Shaping an antibody against a halobacterial PadR regulator

A glutamate on a short strand stood out at this site, a few residues along from a glycine loop and the end of a helix. It belonged to the target, a PadR family transcriptional regulator from Halobacteria, and the binder was an antibody Fv. Every structure and outcome here was computed, and none was measured.

The target sequence was: MRSDLSAAEVHELRQDVSKFQTRILEILAEEDRYGLAVKRELEDYYGEKVNHGRLYPNLDGLIDYGLVEKSQLDRRTNNYELTDAGRAFVENDLEWQNSHANEDNGGGE

The starting antibody was: VH: EVQLQQSGPELVRPGASMKISCKASGYTFKFQQMNWVKQSHGKNLEWIGLILTLFGFTSYNQKFKGKATLTVDKSSSTAYMELLSLTSEDSAVYYCARRDTRGGTNPGEMYWGQGTTLTVSS VL: QAVVTQESALTTSPGETVTLTCRSSTGAVGSRYHANWVQEKPDHLFTGLIGGTSNRTPGVPARFSGSLIGDKAALTITGAQTEDEAIYFCALYHNDHYVFGGGTKLTVL

Predicted complex (target, then binder):
């Protein structure tokens, strides 16, 4: 799945997907979650508060990109899940990081 | 107004490959989920696959893996489906159908092209 | 992979309310699936009617509505008209994958 994306395509998407959004994708890669659960995971990761005004626009952006799917569990509760596209993005990014982290090649330019 | 313009009908020989185009106008191509659908004998519809125009991610019906290849060209706002190793069973009408990924709730609206008739004949 | 089942044919009369249904072989059509309804008229004219289970495509007459009824997705035509004679396909979407039903031929006499 991950090798289906060209390096140029992944690079272009990384320009649109923020580091904050990348952390959201990584959190959802483990399992789907309610918005509040995503908020708590981010706060644990960063060691600081994450407010609603930052979280939900970033989730909406990921939905617009087709990387996250939202489903409504009740009037006030939404569940968030990676799409297959979102999972492919995360896996491709991880492979890219691993190829550079596992080798003292100095590549990165 | 949203419009999808597909390439015209094709007559091809068995074993050949061919590419159907689907040109989009009237909206931003970047945030589209472009689907491809086969309508064969008896008017049945089969979903072939989709491509996300933002970065080229593809998802295929298992039946069509190895048969169909989906691509996009952002500069021309055109999606393509290439069908490989054609047989008479590939004779059908093929549609592109798009869904906008924006909107927060995934509204799922589909806009259909006019169809492309493919005839595979010896 | 789910099999999507629809009534093969239904007959109604002008002014009547008719409901078409869409069932998944994998159980209830719930909040995780987004049901789409597509109308096919003669000469391969396809029009998307409903997406996201209940969202009417702009320009589609208000007599068309989508909903969930029990375990099934439903397309309801309130006050059927003679021009509504067509084939209606249901497509269930989840996680970058669609499955189409076999279509319902609606006759309006």
């Amino acid at each position: 799945m991950r090798s289906d994306l060209s390096a140029a395509e992944v690079h272009e998407l990384r320009q649109d997907v923020s580091k904050f959004q990348t952390r959201i994708l990584e959190i959802l890669a483990e399992e789907d979650r309610y918005g509040l659960a995503v908020k708590r995971e981010l706060e644990d990761y960063y060691g600081e508060k994450v407010n609603h005004g930052r979280l939900y626009p970033n989730l909406d952006g990921l939905i617009d990109y087709g990387l996250v799917e939202k489903s409504q569990l009740d009037r006030r509760t939404n569940n968030y899940e990676l799409t297959d596209a979102g999972r492919a993005f995360v896996e491709n990014d991880l492979e890219w990081q691993n190829s550079h982290a596992n080798e003292d090649n100095g590549g990165g330019e | 107004e949203v419009q999808l313009q597909q390439s015209g009908p094709e007559l091809v020989r068995p074993g050949a490959s061919m590419k159907i185009s689907c040109k989009a106008s009237g909206y931003t191509f970047k945030f589209q989920q472009m689907n491809w659908v086969k309508q064969s004998h008896g008017k049945n519809l089969e979903w072939i696959g989709l491509i996300l125009t933002l970065f080229g991610f593809t998802s295929y019906n298992q039946k069509f893996k190895g048969k169909a290849t989906l691509t996009v060209d952002k500069s021309s706002s055109t999606a393509y489906m290439e069908l490989l190793s054609l047989t008479s069973e590939d004779s059908a009408v093929y549609y592109c159908a798009r869904r906008d990924t924006r909107g927060g709730t995934n509204p799922g609206e589909m806009y259909w092209g006019q169809g492309t008739t493919l005839t595979v004949s010896s | 992979q789910a099999v999507v089942t629809q009534e093969s044919a239904l007959t109604t009369s002008p002014g009547e309310t008719v409901t078409l249904t869409c069932r998944s072989s994998t159980g209830a059509v719930g909040s995780r699936y987004h049901a789409n309804w597509v109308q096919e008229k003669p000469d391969h004219l396809f029009t998307g009617l409903i997406g996201g289970t209940s969202n009417r495509t702009p320009g589609v007459p208000a007599r068309f509505s989508g909903s969930l009824i029990g375990d099934k997705a439903a397309l309801t035509i309130t006050g059927a008209q003679t021009e509504d004679e067509a084939i209606y396909f249901c497509a269930l979407y989840h996680n970058d994958h669609y499955v189409f039903g076999g279509g319902t031929k609606l006759t309006v006499l």

Numbering ran sequentially along each chain. At the outset, the heavy chain covered the target's Asp64, Tyr65 and Gly66 and a neighbouring nonpolar patch, while the light chain met Glu69 and the stretch from Thr83 to Ala85. Each step made one mutation in the incumbent, the best design so far.

The first step changed light-chain serine 31 to threonine, at a CDR-L1 position with no steady target contact. The mutation was predicted to be neutral and was not kept. Threonine only grazed the target's Ser71, Gln72 and Leu73, probably too lightly to matter.

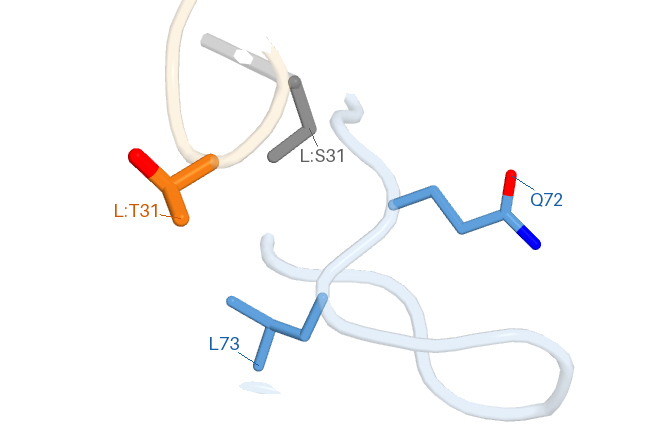
Light-chain serine 31 (gray) to threonine (orange), with target Gln72 and Leu73 in blue. Only one of the repeated predictions is pictured each time, with dashes for its possible hydrogen bonds; a bond that most other predictions lack is treated as absent in the text.

Next door, light-chain arginine 32, also without a lasting contact, went to glutamate. This variant came out far behind in the prediction. It could not be placed reliably, but reversing the charge near an acidic target surface may have introduced repulsion.

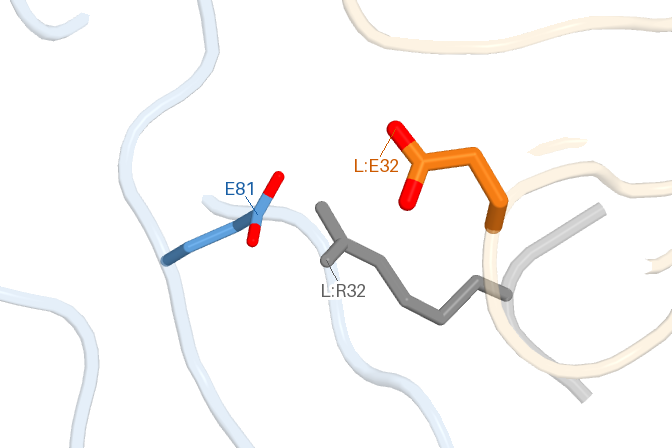
Light-chain arginine 32 to glutamate, with target Glu81.

Step three took heavy-chain leucine 52 to proline in CDR-H2, where the leucine rested against the target's Gly66. The result was expected to be a much weaker binder. Its pose was uncertain; proline probably gave up the close fit over the glycine and may have distorted the antibody's loop.

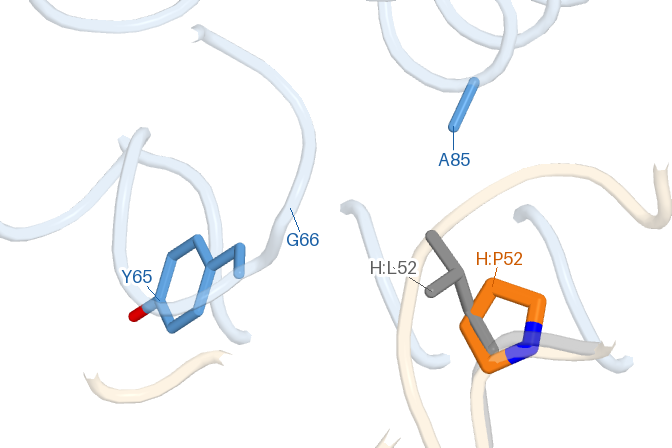
Heavy-chain leucine 52 to proline, overlaid on the incumbent's pose, with target Tyr65, Gly66 and Ala85.

In the same loop, heavy-chain phenylalanine 57 went to leucine. The ring had lain along a target helix, against Asp84, Ala85 and Ala88. The mutation was predicted to be strongly deleterious. No dependable arrangement emerged, and the likely lesson was that nonpolar character alone could not replace a broad, flat ring.

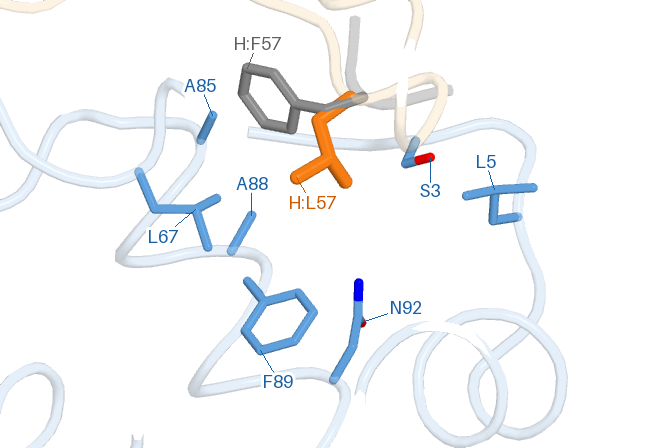
Heavy-chain phenylalanine 57 to leucine, with target residues including Leu5, Leu67, Ala85 and Ala88.

Step five changed heavy-chain phenylalanine 31 to glycine in CDR-H1, where it had leaned on the target's Tyr65. The variant was inferior by the score. Glycine merely brushed target Asp64, so the lost aromatic packing was a likely cause.

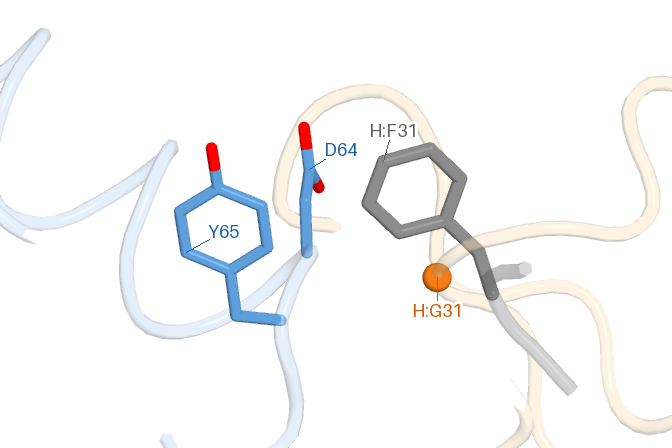
Heavy-chain phenylalanine 31 to glycine, with target Asp64 and Tyr65.

Then came heavy-chain leucine 52 to glutamine, again at the contact with target Gly66. This was expected to hurt badly. The complex had no well-defined pose, perhaps because a polar amide was costly to bury where leucine had fitted.

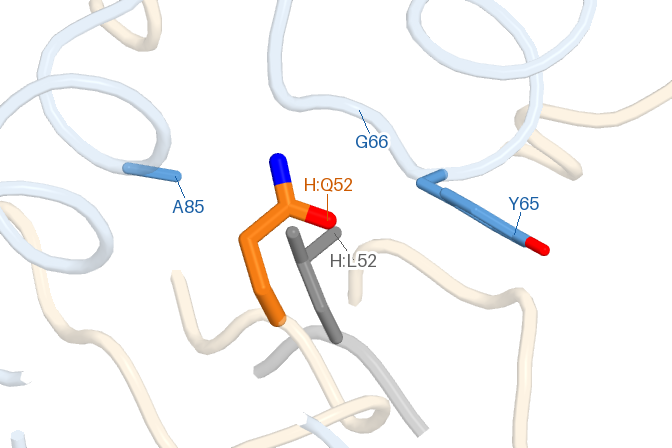
Heavy-chain leucine 52 to glutamine, with target Tyr65, Gly66 and Ala85.

Step seven turned heavy-chain glycine 56 to alanine, at a CDR-H2 position that skimmed the target's Leu5 and Glu9. The prediction put it about level with the incumbent, which stayed. Alanine lightly touched target Asp4 and Glu9, and heavy-chain Phe55 gained packing against target Ala85. Apparently there was room for a methyl group, but little reward.

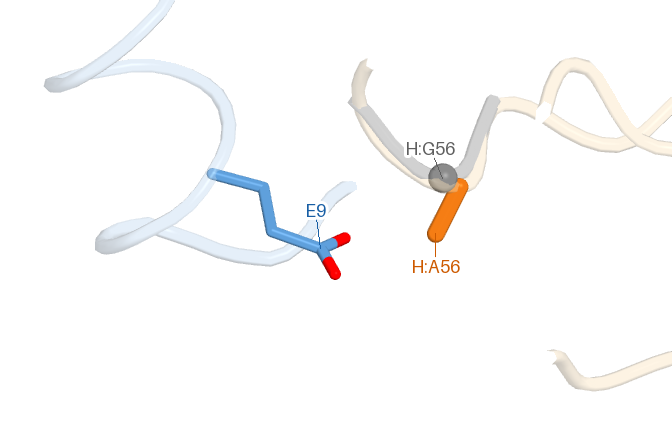
Heavy-chain glycine 56 to alanine, with target Glu9.

The next mutation was heavy-chain phenylalanine 57 to threonine, replacing the ring that met target Asp84, Ala85 and Ala88. By the score it was far inferior. Its contacts could not be trusted, but a short, branched side chain presumably could not cover as much helix.

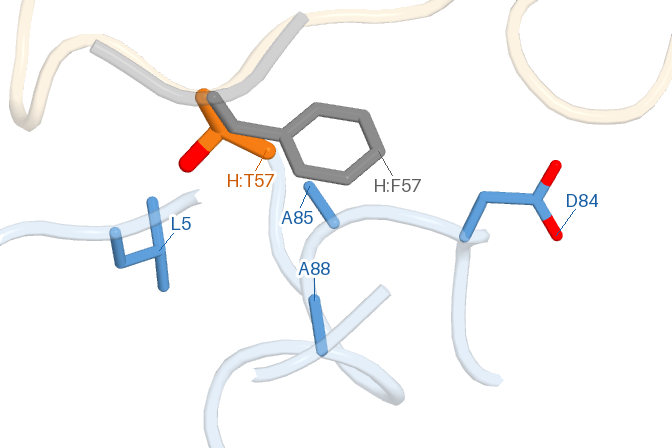
Heavy-chain phenylalanine 57 to threonine, overlaid on the incumbent's pose, with target Leu5, Asp84, Ala85 and Ala88.

Step nine changed heavy-chain leucine 52 to asparagine, over the target's Gly66. A much weaker binder was expected, and the placement was unresolved. Asparagine is close to leucine in size, so together with proline and glutamine it suggested that both leucine's shape and its nonpolar surface mattered.

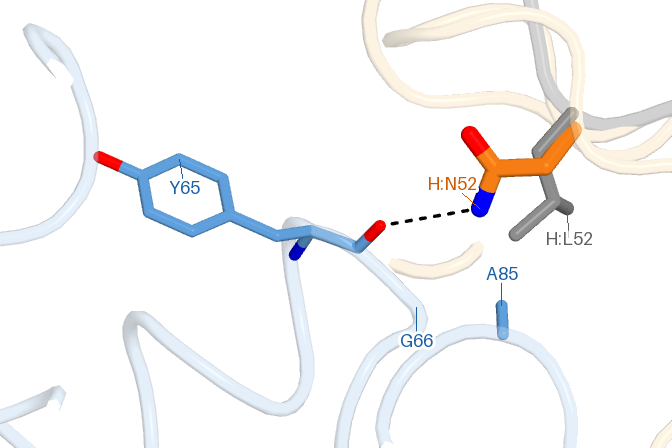
Heavy-chain leucine 52 to asparagine, with target Tyr65, Gly66 and Ala85.

In CDR-H3, heavy-chain glycine 104 went to leucine. The glycine had made glancing contact with the target's Asp60, Ile63 and Lys70. This variant came out behind in the prediction. With no reliable pose, the cause remained open, though crowding or lost loop flexibility was plausible.

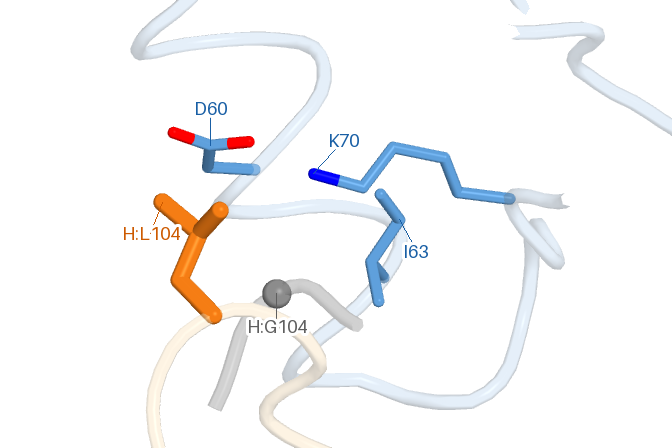
Heavy-chain glycine 104 to leucine, with target Asp60, Ile63 and Lys70.

Step eleven took heavy-chain glycine 103 to asparagine, where the backbone had hydrogen-bonded to target Asp64. It was predicted to be neutral, and glycine was retained. Asparagine only brushed that aspartate, which suggested that the original bond contributed little.

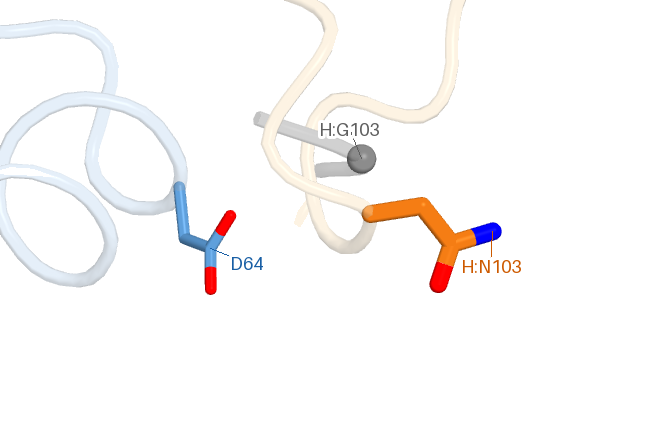
Heavy-chain glycine 103 to asparagine, with target Asp64.

Heavy-chain phenylalanine 57, lying against target Asp84, Ala85 and Ala88, next went to asparagine. The mutation was expected to hurt. The antibody adopted a different pose, with asparagine packed against target Ala88 alone. Like leucine and threonine, it seemed unable to supply the ring's broad contact.

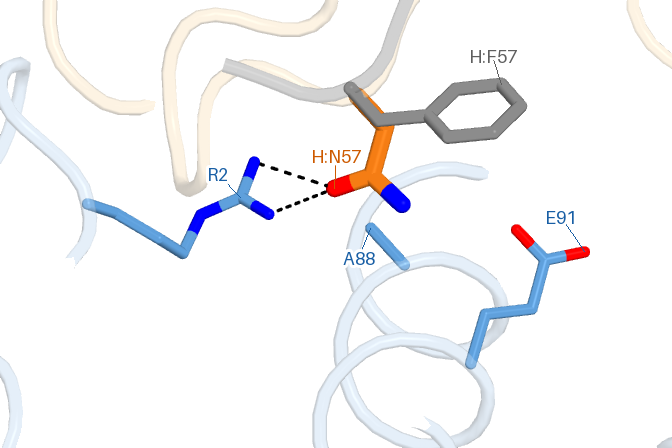
Heavy-chain phenylalanine 57 to asparagine, with the incumbent overlaid on the new pose beside target Arg2, Ala88 and Glu91.

Step thirteen changed heavy-chain phenylalanine 55 to glutamate. This CDR-H2 ring had nestled among the target's Leu5, Leu13 and Leu67. The mutation was predicted to be severely deleterious. No convincing pose was found, probably because three leucines offered nothing to compensate a buried charge.

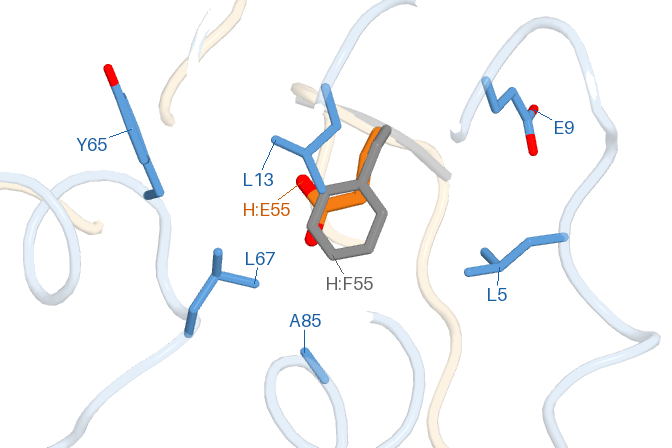
Heavy-chain phenylalanine 55 to glutamate, overlaid on the incumbent's pose, with target residues including Leu5, Leu13 and Leu67.

Over in CDR-L3, light-chain tyrosine 93 went to leucine, at a position pressed against the target's Glu69. The variant fell far behind in the prediction. Its geometry was uncertain, but leucine lacked both the flat ring and the hydroxyl, either of which might have suited that glutamate.

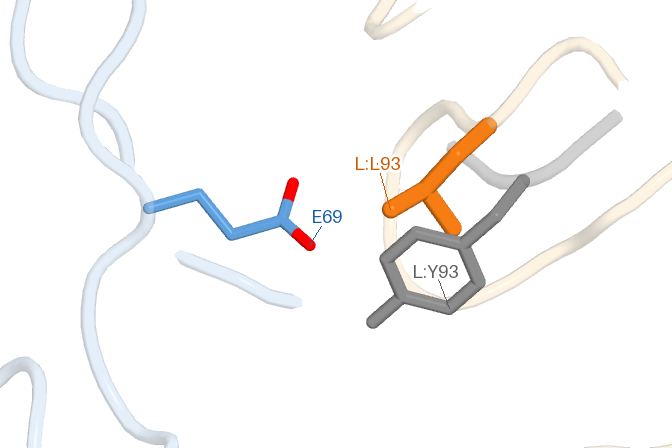
Light-chain tyrosine 93 to leucine, with target Glu69.

Step fifteen changed heavy-chain threonine 101 to isoleucine in CDR-H3, where threonine had hydrogen-bonded to the backbone of target Asp64. This design was superior by the score and became the incumbent. Isoleucine packed against target Asp64 and Tyr65. Elsewhere, heavy-chain Phe55 gained contact with target Ala85, and light-chain Asn95 packed against target Asp84. Better packing at the helix end apparently outweighed the lost hydrogen bond.

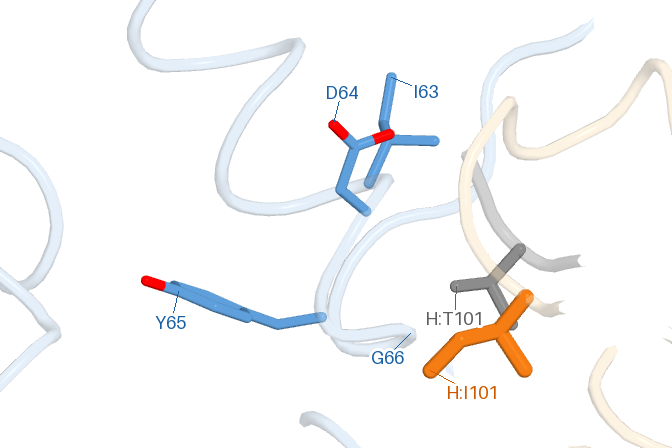
Heavy-chain threonine 101 to isoleucine, with target Ile63, Asp64, Tyr65 and Gly66.

On that background, light-chain aspartate 96 went to glutamine in CDR-L3. In the incumbent, the aspartate hydrogen-bonded to the backbone of target Ala85. The mutation was predicted to be beneficial and was carried forward. Glutamine bonded to the target backbone at Gly66, Asp84 and Ala85 and lay against Thr83, while light-chain Tyr93 gained a hydrogen bond and packing with target Glu69. Some heavy-chain packing was lost: Leu54 with target Leu13, Phe55 with target Ala85, and Ile101 with target Tyr65. A longer, neutral amide, able to donate as well as accept hydrogen bonds, probably suited this acidic neighbourhood better.

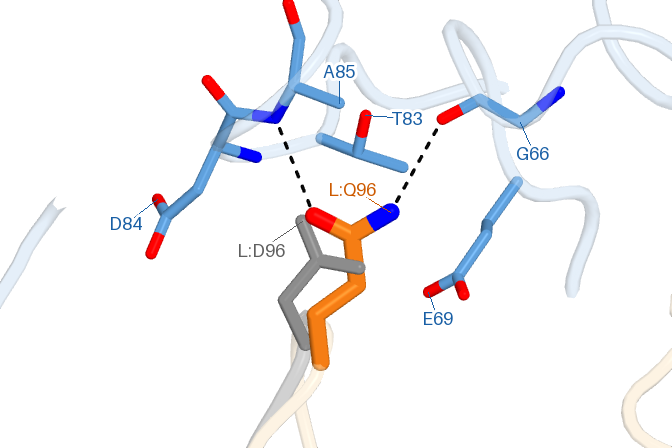
Light-chain aspartate 96 to glutamine, with target Gly66, Glu69, Thr83, Asp84 and Ala85.

Step seventeen took heavy-chain phenylalanine 31 to tyrosine, its ring by now resting on target Asp64. The change was expected neither to help nor to hurt, and was left out. Tyrosine made the same contact, so its hydroxyl seemed to add nothing.

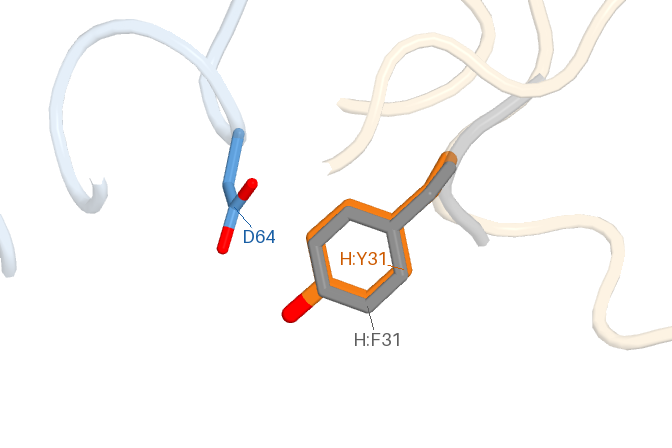
Heavy-chain phenylalanine 31 to tyrosine, with target Asp64.

Nearby in CDR-H1, heavy-chain glutamine 33, which had no consistent target contact, went to histidine. The variant was expected to be a weaker binder. Histidine scarcely reached target Glu69, and light-chain Gln96 lost its bond to the backbone of target Asp84, hinting that the ring disturbed the surrounding polar network.

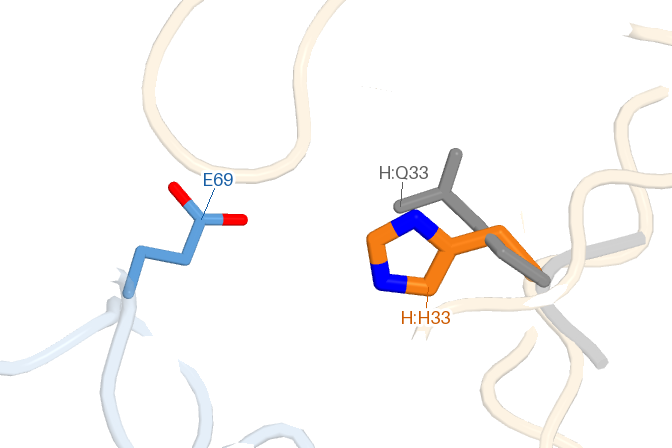
Heavy-chain glutamine 33 to histidine, with target Glu69.

The best design therefore carried two mutations, heavy-chain threonine 101 to isoleucine and light-chain aspartate 96 to glutamine. It came out far ahead of the start in the prediction, although its modelled interface was only moderately certain.

Its sequence was: VH: EVQLQQSGPELVRPGASMKISCKASGYTFKFQQMNWVKQSHGKNLEWIGLILTLFGFTSYNQKFKGKATLTVDKSSSTAYMELLSLTSEDSAVYYCARRDIRGGTNPGEMYWGQGTTLTVSS VL: QAVVTQESALTTSPGETVTLTCRSSTGAVGSRYHANWVQEKPDHLFTGLIGGTSNRTPGVPARFSGSLIGDKAALTITGAQTEDEAIYFCALYHNQHYVFGGGTKLTVL

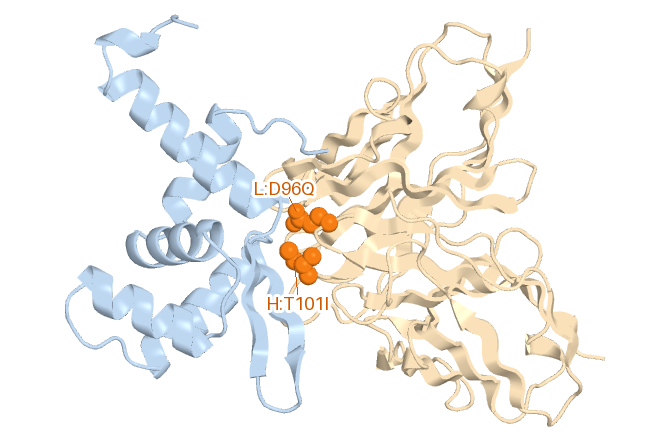
The whole final complex, with the target pale blue, the antibody pale orange, and heavy-chain Ile101 and light-chain Gln96 as orange spheres.

So what did this target want? On the heavy chain, the predictions favored a nonpolar CDR-H2: leucine at 52, which began over target Gly66, phenylalanine at 55 among the target's leucines, and phenylalanine at 57 against the helix bearing target Ala85. Near target Asp64, they favored isoleucine over threonine at heavy-chain 101 and an aromatic ring, either phenylalanine or tyrosine, at heavy-chain 31.

On the light chain, they favored tyrosine at 93 against target Glu69, a neutral glutamine at 96 reaching the target backbone, and arginine over glutamate at 32, where the final model showed a salt bridge to the target's Asp32. The things to avoid, by these predictions, were negative charge in the leucine patch or beside the target's acids, loss of the interface's aromatic rings, proline or amides at heavy-chain 52, leucine's bulk at heavy-chain 104, and histidine at heavy-chain 33.